Side-chain swaps in an antibody Fv against a DUF2188 family protein

The target is a DUF2188 family protein from a Chitinophaga species.

Target sequence (residues unprefixed): MPWYNGDYPPSYKNKPVKVRNKAVEIANALLAEGMPEGVAIATGLKRARETFSNKNANKSRKKPLSTKRSRAKSDDEDSHV

Starting Fv (prefixes H: for heavy and L: for light, each chain numbered sequentially): VH: QVQLVQSGAEVKKPGSSVKVSCKASGGTLGINVNSWVRQAPGQGLEWMGWIIFEYGDTNYAQKFQGRVIITADESSNTAYMELNSLKSEDTAVYYCAKLVPLPDKGGRETYSLPLAIWGQGTMVTVSS VL: DIVLTQTPLSLPVSLGDQASISCRSSQSLVDSNGNTELHWYLQKPGQSPKLLIYKVSNRFSGVPDRFSGSGSGTDFTLKISRVEAEDLGVYFCSQTDEYLRITFGAGTKLELK

Predicted starting complex, target first:
Amino acid sequence: MPWYNGDYPPSYKNKPVKVRNKAVEIANALLAEGMPEGVAIATGLKRARETFSNKNANKSRKKPLSTKRSRAKSDDEDSHV
Amino acid sequence: QVQLVQSGAEVKKPGSSVKVSCKASGGTLGINVNSWVRQAPGQGLEWMGWIIFEYGDTNYAQKFQGRVIITADESSNTAYMELNSLKSEDTAVYYCAKLVPLPDKGGRETYSLPLAIWGQGTMVTVSS
Amino acid sequence: DIVLTQTPLSLPVSLGDQASISCRSSQSLVDSNGNTELHWYLQKPGQSPKLLIYKVSNRFSGVPDRFSGSGSGTDFTLKISRVEAEDLGVYFCSQTDEYLRITFGAGTKLELK
Repeated sequence: MPWYNGDYPPSYKNKPVKVRNKAVEIANALLAEGMPEGVAIATGLKRARETFSNKNANKSRKKPLSTKRSRAKSDDEDSHV
Repeated sequence: QVQLVQSGAEVKKPGSSVKVSCKASGGTLGINVNSWVRQAPGQGLEWMGWIIFEYGDTNYAQKFQGRVIITADESSNTAYMELNSLKSEDTAVYYCAKLVPLPDKGGRETYSLPLAIWGQGTMVTVSS
Repeated sequence: DIVLTQTPLSLPVSLGDQASISCRSSQSLVDSNGNTELHWYLQKPGQSPKLLIYKVSNRFSGVPDRFSGSGSGTDFTLKISRVEAEDLGVYFCSQTDEYLRITFGAGTKLELK
């Protein structure tokens, strides 16, 4: 189920707040595209960690972690529904 | 419509490796989850693993853990399955297939995740 | 691991017969949201498998209405109301878990008597 208002999956409990918040964002986007909860949680955390741990390199030059739009989320070219 | 076209048949010796390609053509579907399934002659279907194209994440069936490597190349819309340390028991047709999220009849907030699109299959024969 | 047991393994029929194929799971396939990812595939001779029924009872696009799926929990059935020649082949049930791992039944070969 999606997580809102600072909520998160139990497996994110001990993660830094910035990583946890990004992981929730990605996990919710994956749920909106029809992915099951287990995949959404695992992929969300992996991708969020990559955003914040990429060897102190310029992480903003990588493809944004939230670029995968849900078909149900929003209906423009960047957030289609 | 989306089509999956696989590389051609291969004959391999025991102990070697094979890498089968699976190219998508005819457009894209939402999230690209590519799954690999094999079928030994006269036998049933056996799931090997999947990859999520956009994220590179994989999951492998326990039986193949340590021997299978699934990769994807977004620029060419191609997934690859490599199976190492081949044995005669690995003789099979290898299929790629895509999981396509389909809305169920009763709920738009939920999706069904069947293997809706299949490649033509690649025969891999492992013999001395 | 979830095991799917199909019966019968071979189902001889005459054209026009009703056919019924069973798929039984070693554990409930109902997930925490009440969804059941139980699917059916048909593999015709010399062809790749094709999706037939998804999520227990939903016919995939282009599948004739003589095909129907039913069941819940651990017991599932595929029925063909009147078998046609193009329906011959091997039918597989499958389940998909919350990590997108897939298990298949052993298959049921629908063949002419």

All structures and binding effects described here are predicted by computation, and none has been measured.

1. The first step swaps H:Tyr111 to Phe in CDR-H3, removing a hydroxyl while keeping the ring. The starting design has no reliable placement on the target, so the tyrosine has no assignable contacts. The variant is predicted to associate about as readily as the start, which remains the current lead. Its placement is also uncertain, so we learn little about the hydroxyl.

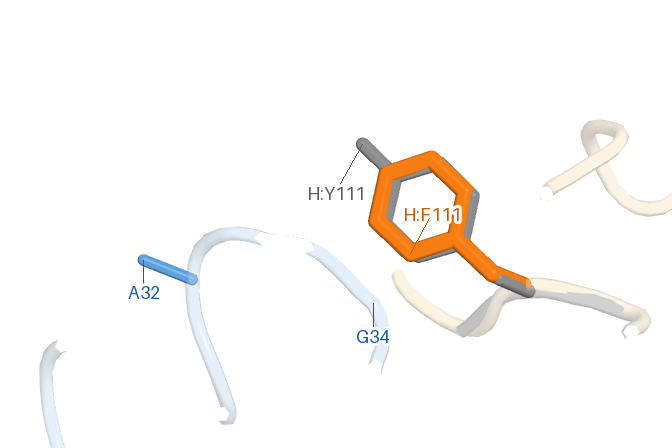
H:Tyr111 to Phe near target Ala32 and Gly34, with the old side chain gray, the new one orange and target residues blue. Dashes in these pictures mark polar contacts in a single prediction; some don't hold up in repeat predictions, and the text doesn't count them.

2. This step pairs H:Asp57 to Trp in CDR-H2 with L:Tyr99 to Gln in CDR-L3. Neither old residue has dependable contacts. In silico, affinity declines relative to the current lead, and both swaps are dropped. The variant has no trustworthy pose either, so contacts cannot explain the loss or assign it to one swap.

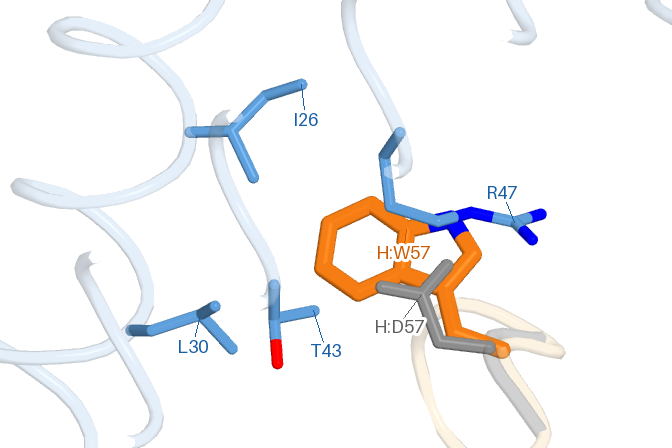
H:Asp57 to Trp, with target Ile26, Leu30, Thr43 and Arg47.

3. Next comes H:Asp57 to Met alone, replacing a short acid whose partners are still undefined. The prediction is that binding probably improves, and the variant becomes the current lead. A well-defined pose now appears, with H:Met57 lying against the helical residues Ala42, Thr43 and Lys46. A flexible, nonpolar side chain plausibly suits the methyl groups of alanine and threonine and the hydrocarbon stem of lysine.

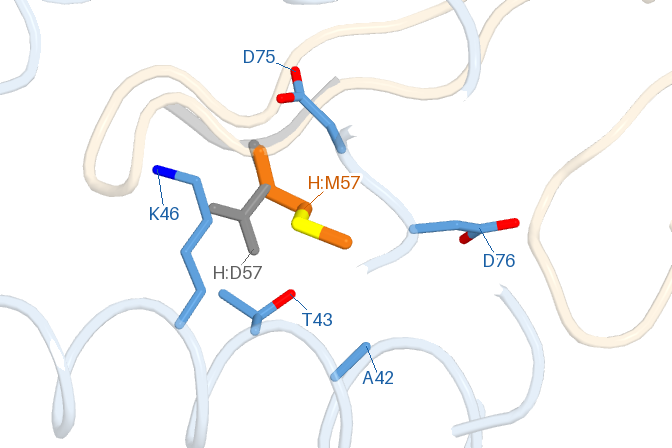
H:Asp57 to Met, with target residues including Ala42, Thr43 and Lys46.

4. Two CDR-H2 swaps come together, H:Ile52 to Pro and H:Tyr55 to Arg. The isoleucine rests on Met35 and Thr43. The tyrosine contacts Ile26, Leu30, Thr43 and Arg47 and has a backbone hydrogen bond with Lys46. The variant is predicted to bind about as tightly as the current lead, which stays. It adopts a different pose, where H:Pro52 has no stable partner and H:Arg55 only grazes Glu25. The tie therefore does not show that these residues can fill the old roles.

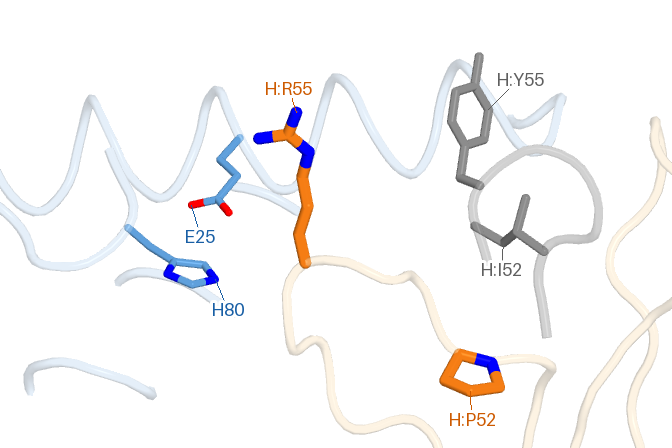
H:Tyr55 to Arg and H:Ile52 to Pro, with target Glu25 and His80.

5. In CDR-H3, the swap is H:Pro101 to Lys, where the proline just brushes Glu33. The variant is expected to associate more readily than the current lead and takes its place. The pose shifts, and H:Lys101 hydrogen-bonds to the backbone of Ala32 while lying along Glu33 and Gly34. A target helix ends here, and such ends expose carbonyl oxygens, so a long, positively charged donor is a likely match.

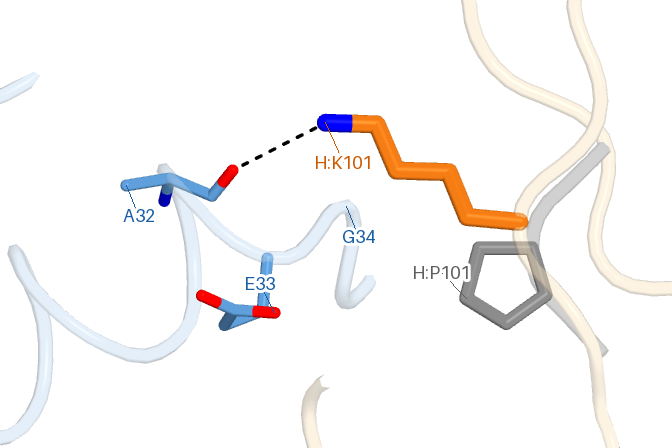
H:Pro101 to Lys, with target Ala32, Glu33 and Gly34.

6. The swap H:Met57 to Asp restores the original residue where methionine covers Ala42, Thr43 and Lys46. Computed affinity falls below that of the current lead, so methionine stays. In a shifted pose, the aspartate touches Thr43 and Lys46, forming a hydrogen bond with the first and a salt bridge with the second, but misses Ala42. These polar bonds apparently fail to repay the lost nonpolar contact and the cost of stripping water from a carboxylate.

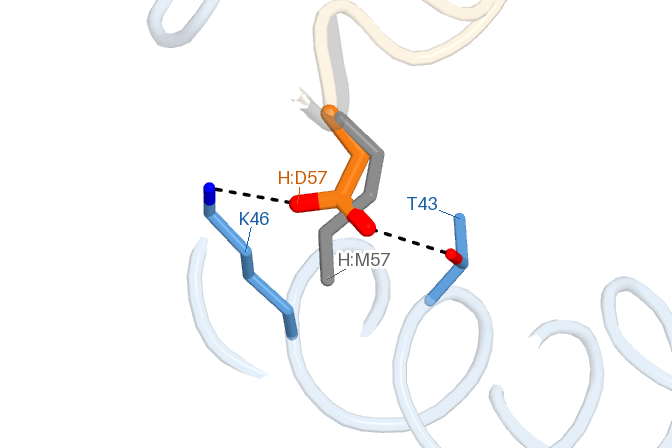
H:Met57 to Asp, with target Thr43 and Lys46.

7. This step combines H:Gly30 to Pro in CDR-H1 with H:Tyr111 to Ile. The glycine skims Glu33, and the tyrosine has no lasting contact. Modelled binding probably deteriorates, and neither swap is kept. H:Pro30 still skims Glu33 and H:Ile111 meets Gly34, but H:Ile31 loses Leu30. Proline may constrain the loop and displace its neighbour, although the two swaps cannot be separated.

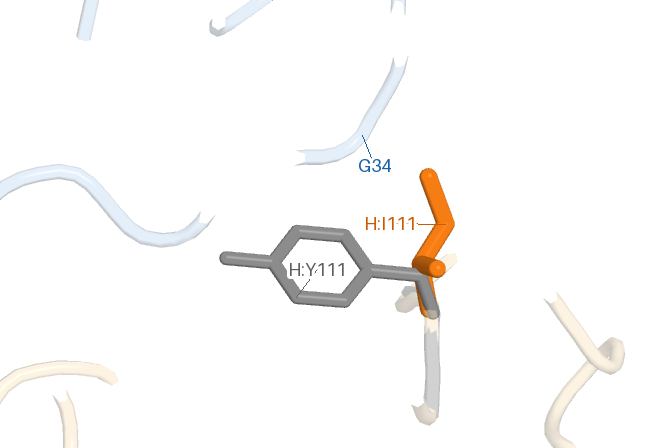
H:Tyr111 to Ile, with target Gly34.

8. The swap H:Gly56 to Asn adds a side chain in CDR-H2, where glycine lightly touches Lys46. The variant is predicted to bind about as tightly as the current lead and is not carried forward. H:Asn56 makes a backbone hydrogen bond with Lys46, while the pose moves and H:Ile31 comes off Leu30. The gain and the loss may roughly cancel.

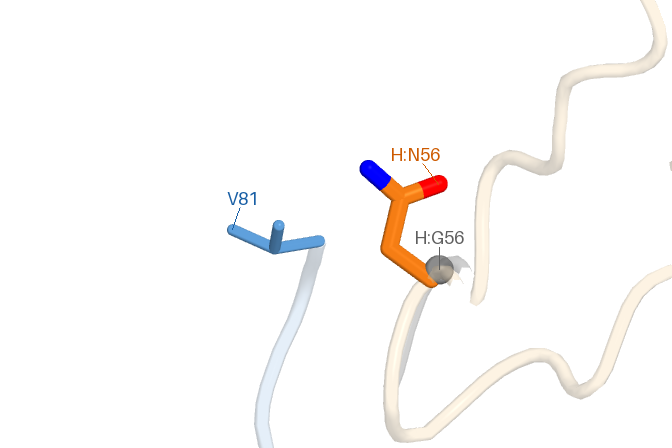
H:Gly56 to Asn, with target Val81.

9. In CDR-H1, H:Val33 to Glu changes a residue that sits against Met35 in the target loop. The variant is predicted to associate far less readily than the current lead, and valine stays. H:Glu33 finds no steady partner. As the pose shifts, H:Leu113 also loses Met35, and H:Ile31 trades Leu30 for Gly34. A charged group probably fits poorly against the nonpolar methionine, with effects that spread to nearby contacts.

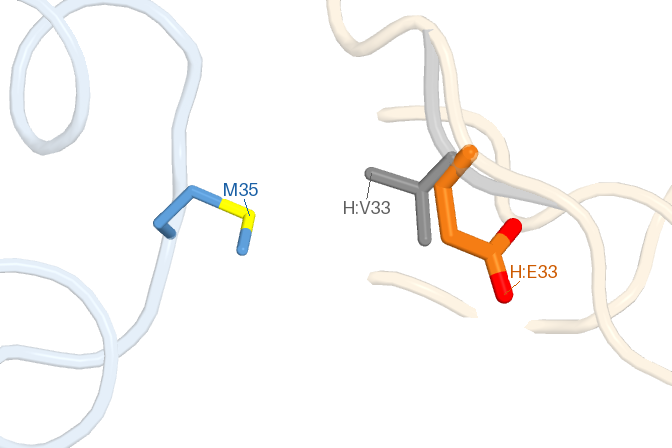
H:Val33 to Glu, with target Met35.

10. Now H:Tyr55 to Asp replaces the ring that spans Ile26, Leu30, Thr43 and Arg47. In silico, affinity drops sharply relative to the current lead, and the swap is discarded. The variant can no longer be placed reliably on the target. This single swap suggests that the tyrosine anchors the pose by bridging two helical segments, whose nonpolar surface a short acid cannot cover.

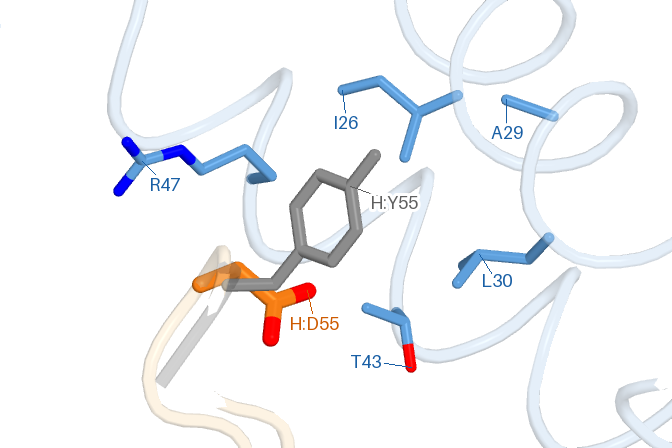
H:Tyr55 to Asp, with target Ile26, Ala29, Leu30, Thr43 and Arg47.

11. Here H:Tyr55 to Asn accompanies L:Glu98 to Thr in CDR-L3. The tyrosine occupies the same helical patch, and the glutamate grazes Pro36 and Val39. By prediction, binding probably deteriorates greatly, so the current lead stands. H:Asn55 retains only Arg47. L:Thr98 gains a backbone-to-backbone hydrogen bond with Val39, and H:Tyr111 gains one with Glu33 while settling against Glu33 and Met35. Meanwhile H:Ile31 loses Glu33, H:Val33 loses Met35 and H:Trp50 loses Val39. Losing the ring is a likely cause, given step 10, though the light-chain swap may contribute.

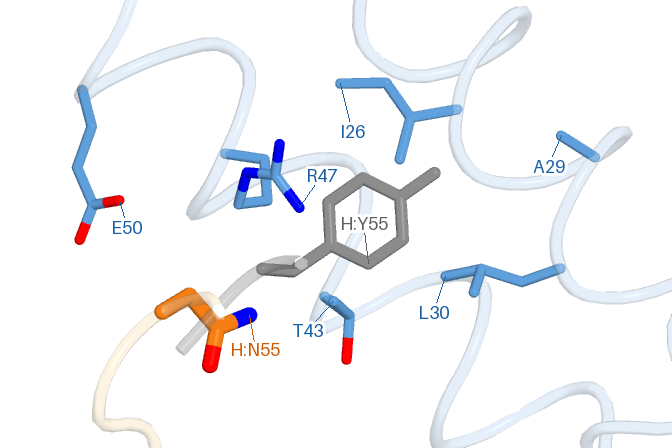
H:Tyr55 to Asn, with target residues including Ile26, Leu30, Thr43 and Arg47.

12. This step joins H:Phe53 to Val in CDR-H2 with H:Pro103 to Tyr in CDR-H3. Neither old residue touches the target consistently. The variant is predicted to bind more tightly than the current lead, and both swaps are carried forward. The new residues also lack steady contacts, and in the shifted pose H:Lys101 loses Glu33 and H:Leu113 loses Met35. The contacts do not explain this gain. An indirect effect on loop shape is possible, from either swap or both.

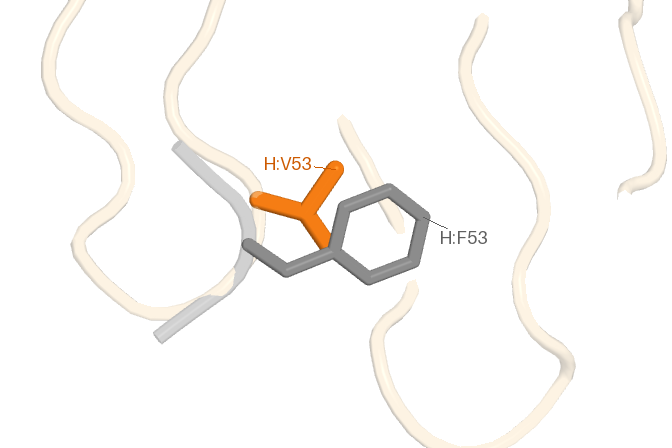
H:Phe53 to Val, with no target residue close enough to be drawn.

13. The next pair is H:Val33 to Ile and H:Tyr55 to Ala. Valine contacts Met35, while tyrosine covers Ile26, Leu30, Thr43 and Arg47 and has its backbone bond with Lys46. The variant is expected to associate far less readily than the current lead and is set aside. No dependable pose remains. Cutting the ring back to a methyl group plausibly removes the anchor, but isoleucine's own effect is unknown.

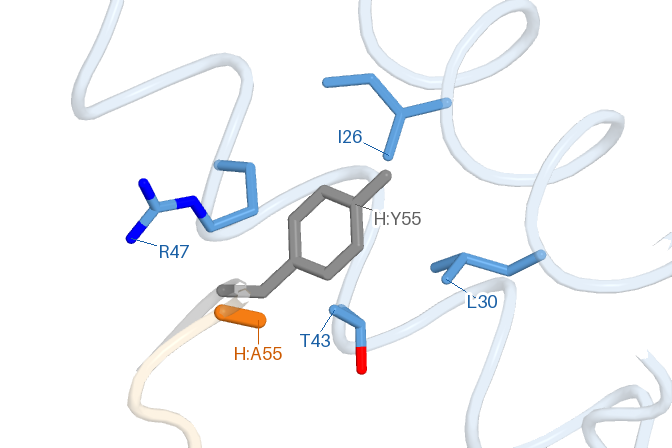
H:Tyr55 to Ala, with target Ile26, Leu30, Thr43 and Arg47.

14. In CDR-H1, H:Ile31 to Lys alters a side chain nestled against Leu30, Glu33 and Met35. Computed affinity declines relative to the current lead, which keeps its isoleucine. The pose shifts, and H:Lys31 touches only Glu33, with no salt bridge appearing. A nearby opposite charge seems a poor exchange for nonpolar contact with leucine and methionine.

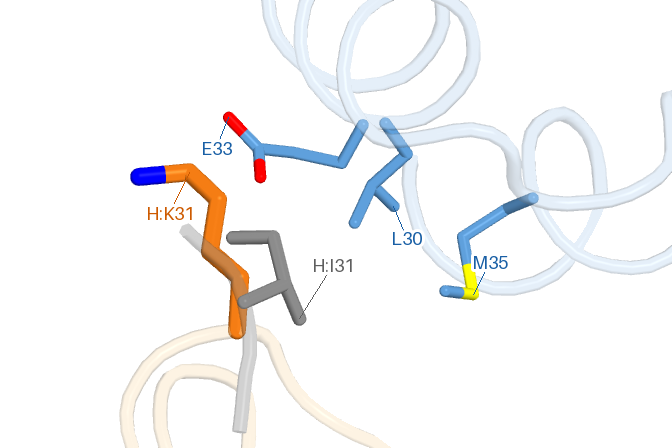
H:Ile31 to Lys, with target Leu30, Glu33 and Met35.

15. This step couples H:Gly107 to Asn in CDR-H3 with L:Tyr99 to Ser. The glycine has no regular target partner, and the tyrosine leans on Gly38. Modelled binding probably improves, and the variant becomes the current lead. The pose adjusts, with H:Asn107 making no steady contact and L:Ser99 just reaching Val39. A smaller light-chain residue might let the target settle better, but the contacts give no clear explanation and neither swap is tested alone.

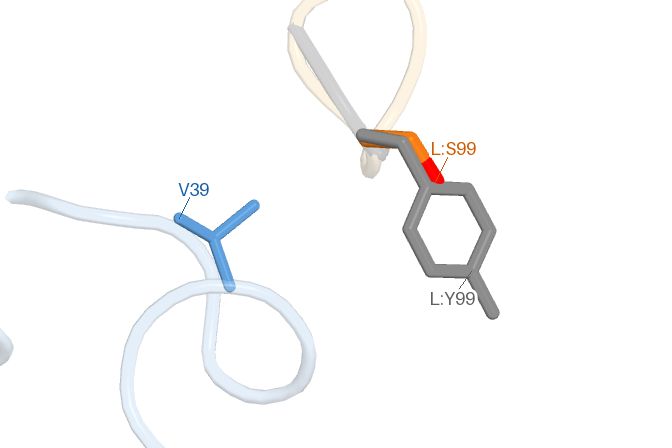
L:Tyr99 to Ser, with target Val39.

16. The swap H:Tyr111 to His changes a ring that now rests on Gly34 and hydrogen-bonds to its backbone. The variant is predicted to bind about as tightly as the current lead, so tyrosine is retained. Histidine preserves both interactions in a shifted pose, and H:Lys101 regains Glu33. Either polar ring appears able to serve this part of the target loop.

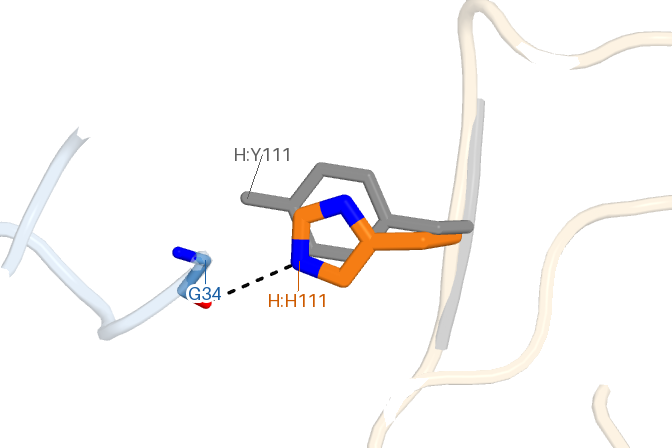
H:Tyr111 to His, with target Gly34.

17. The swap H:Val33 to Ala shortens the side chain that meets Met35. The variant is predicted to associate less readily than the current lead and is not kept. The pose moves, and alanine makes only glancing contact with Met35. Together with the larger loss for glutamate in step 9, this suggests that the position needs both nonpolar character and enough bulk to reach the methionine.

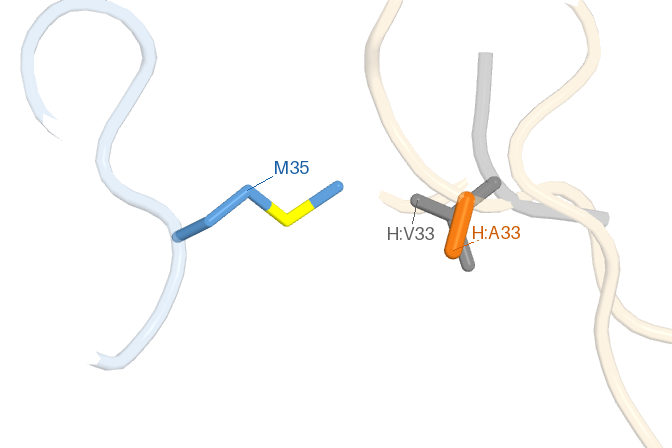
H:Val33 to Ala, with target Met35.

The best design overall is the one from step 15: VH: QVQLVQSGAEVKKPGSSVKVSCKASGGTLGINVNSWVRQAPGQGLEWMGWIIVEYGMTNYAQKFQGRVIITADESSNTAYMELNSLKSEDTAVYYCAKLVKLYDKGNRETYSLPLAIWGQGTMVTVSS VL: DIVLTQTPLSLPVSLGDQASISCRSSQSLVDSNGNTELHWYLQKPGQSPKLLIYKVSNRFSGVPDRFSGSGSGTDFTLKISRVEAEDLGVYFCSQTDESLRITFGAGTKLELK

It carries H:Phe53 to Val, H:Asp57 to Met, H:Pro101 to Lys, H:Pro103 to Tyr, H:Gly107 to Asn and L:Tyr99 to Ser. Its predicted binding is far better than that of the start, and its interface is modelled with confidence.

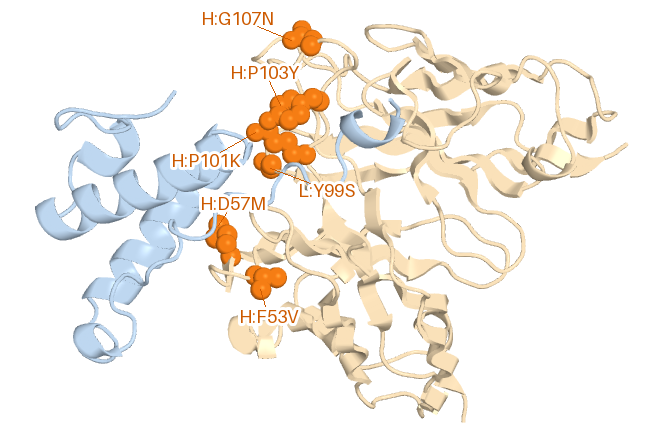
The whole final complex, with the target pale blue, the binder pale orange and the side chains that differ from the start as orange spheres.

What does this target want from a binder? The predictions favor nonpolar cover for two helical segments and the loop between them, supplied mostly by the heavy chain. In this pose, H:Tyr55 provides a large ring across Ile26, Leu30, Thr43 and Arg47, and H:Met57 provides a flexible, uncharged chain over Ala42, Thr43 and Lys46. Branched nonpolar residues are favored at H:Val33, against Met35, and at H:Ile31, which ends up against Glu33. H:Trp50 on Val39, H:Ile52 on Thr43 and L:Leu100 on Pro36 and Val39 complete the packing, though none is tested alone.

The favored polar contacts largely involve backbone atoms, as in the bond between H:Glu54 and Arg47. Beside Gly34, the predictions prefer H:Lys101 to proline and accept either tyrosine or histidine at H:111. They disfavor small replacements for H:Tyr55, lysine in place of H:Ile31, glutamate or alanine in place of H:Val33, and aspartate in place of H:Met57, even when that aspartate gains a salt bridge.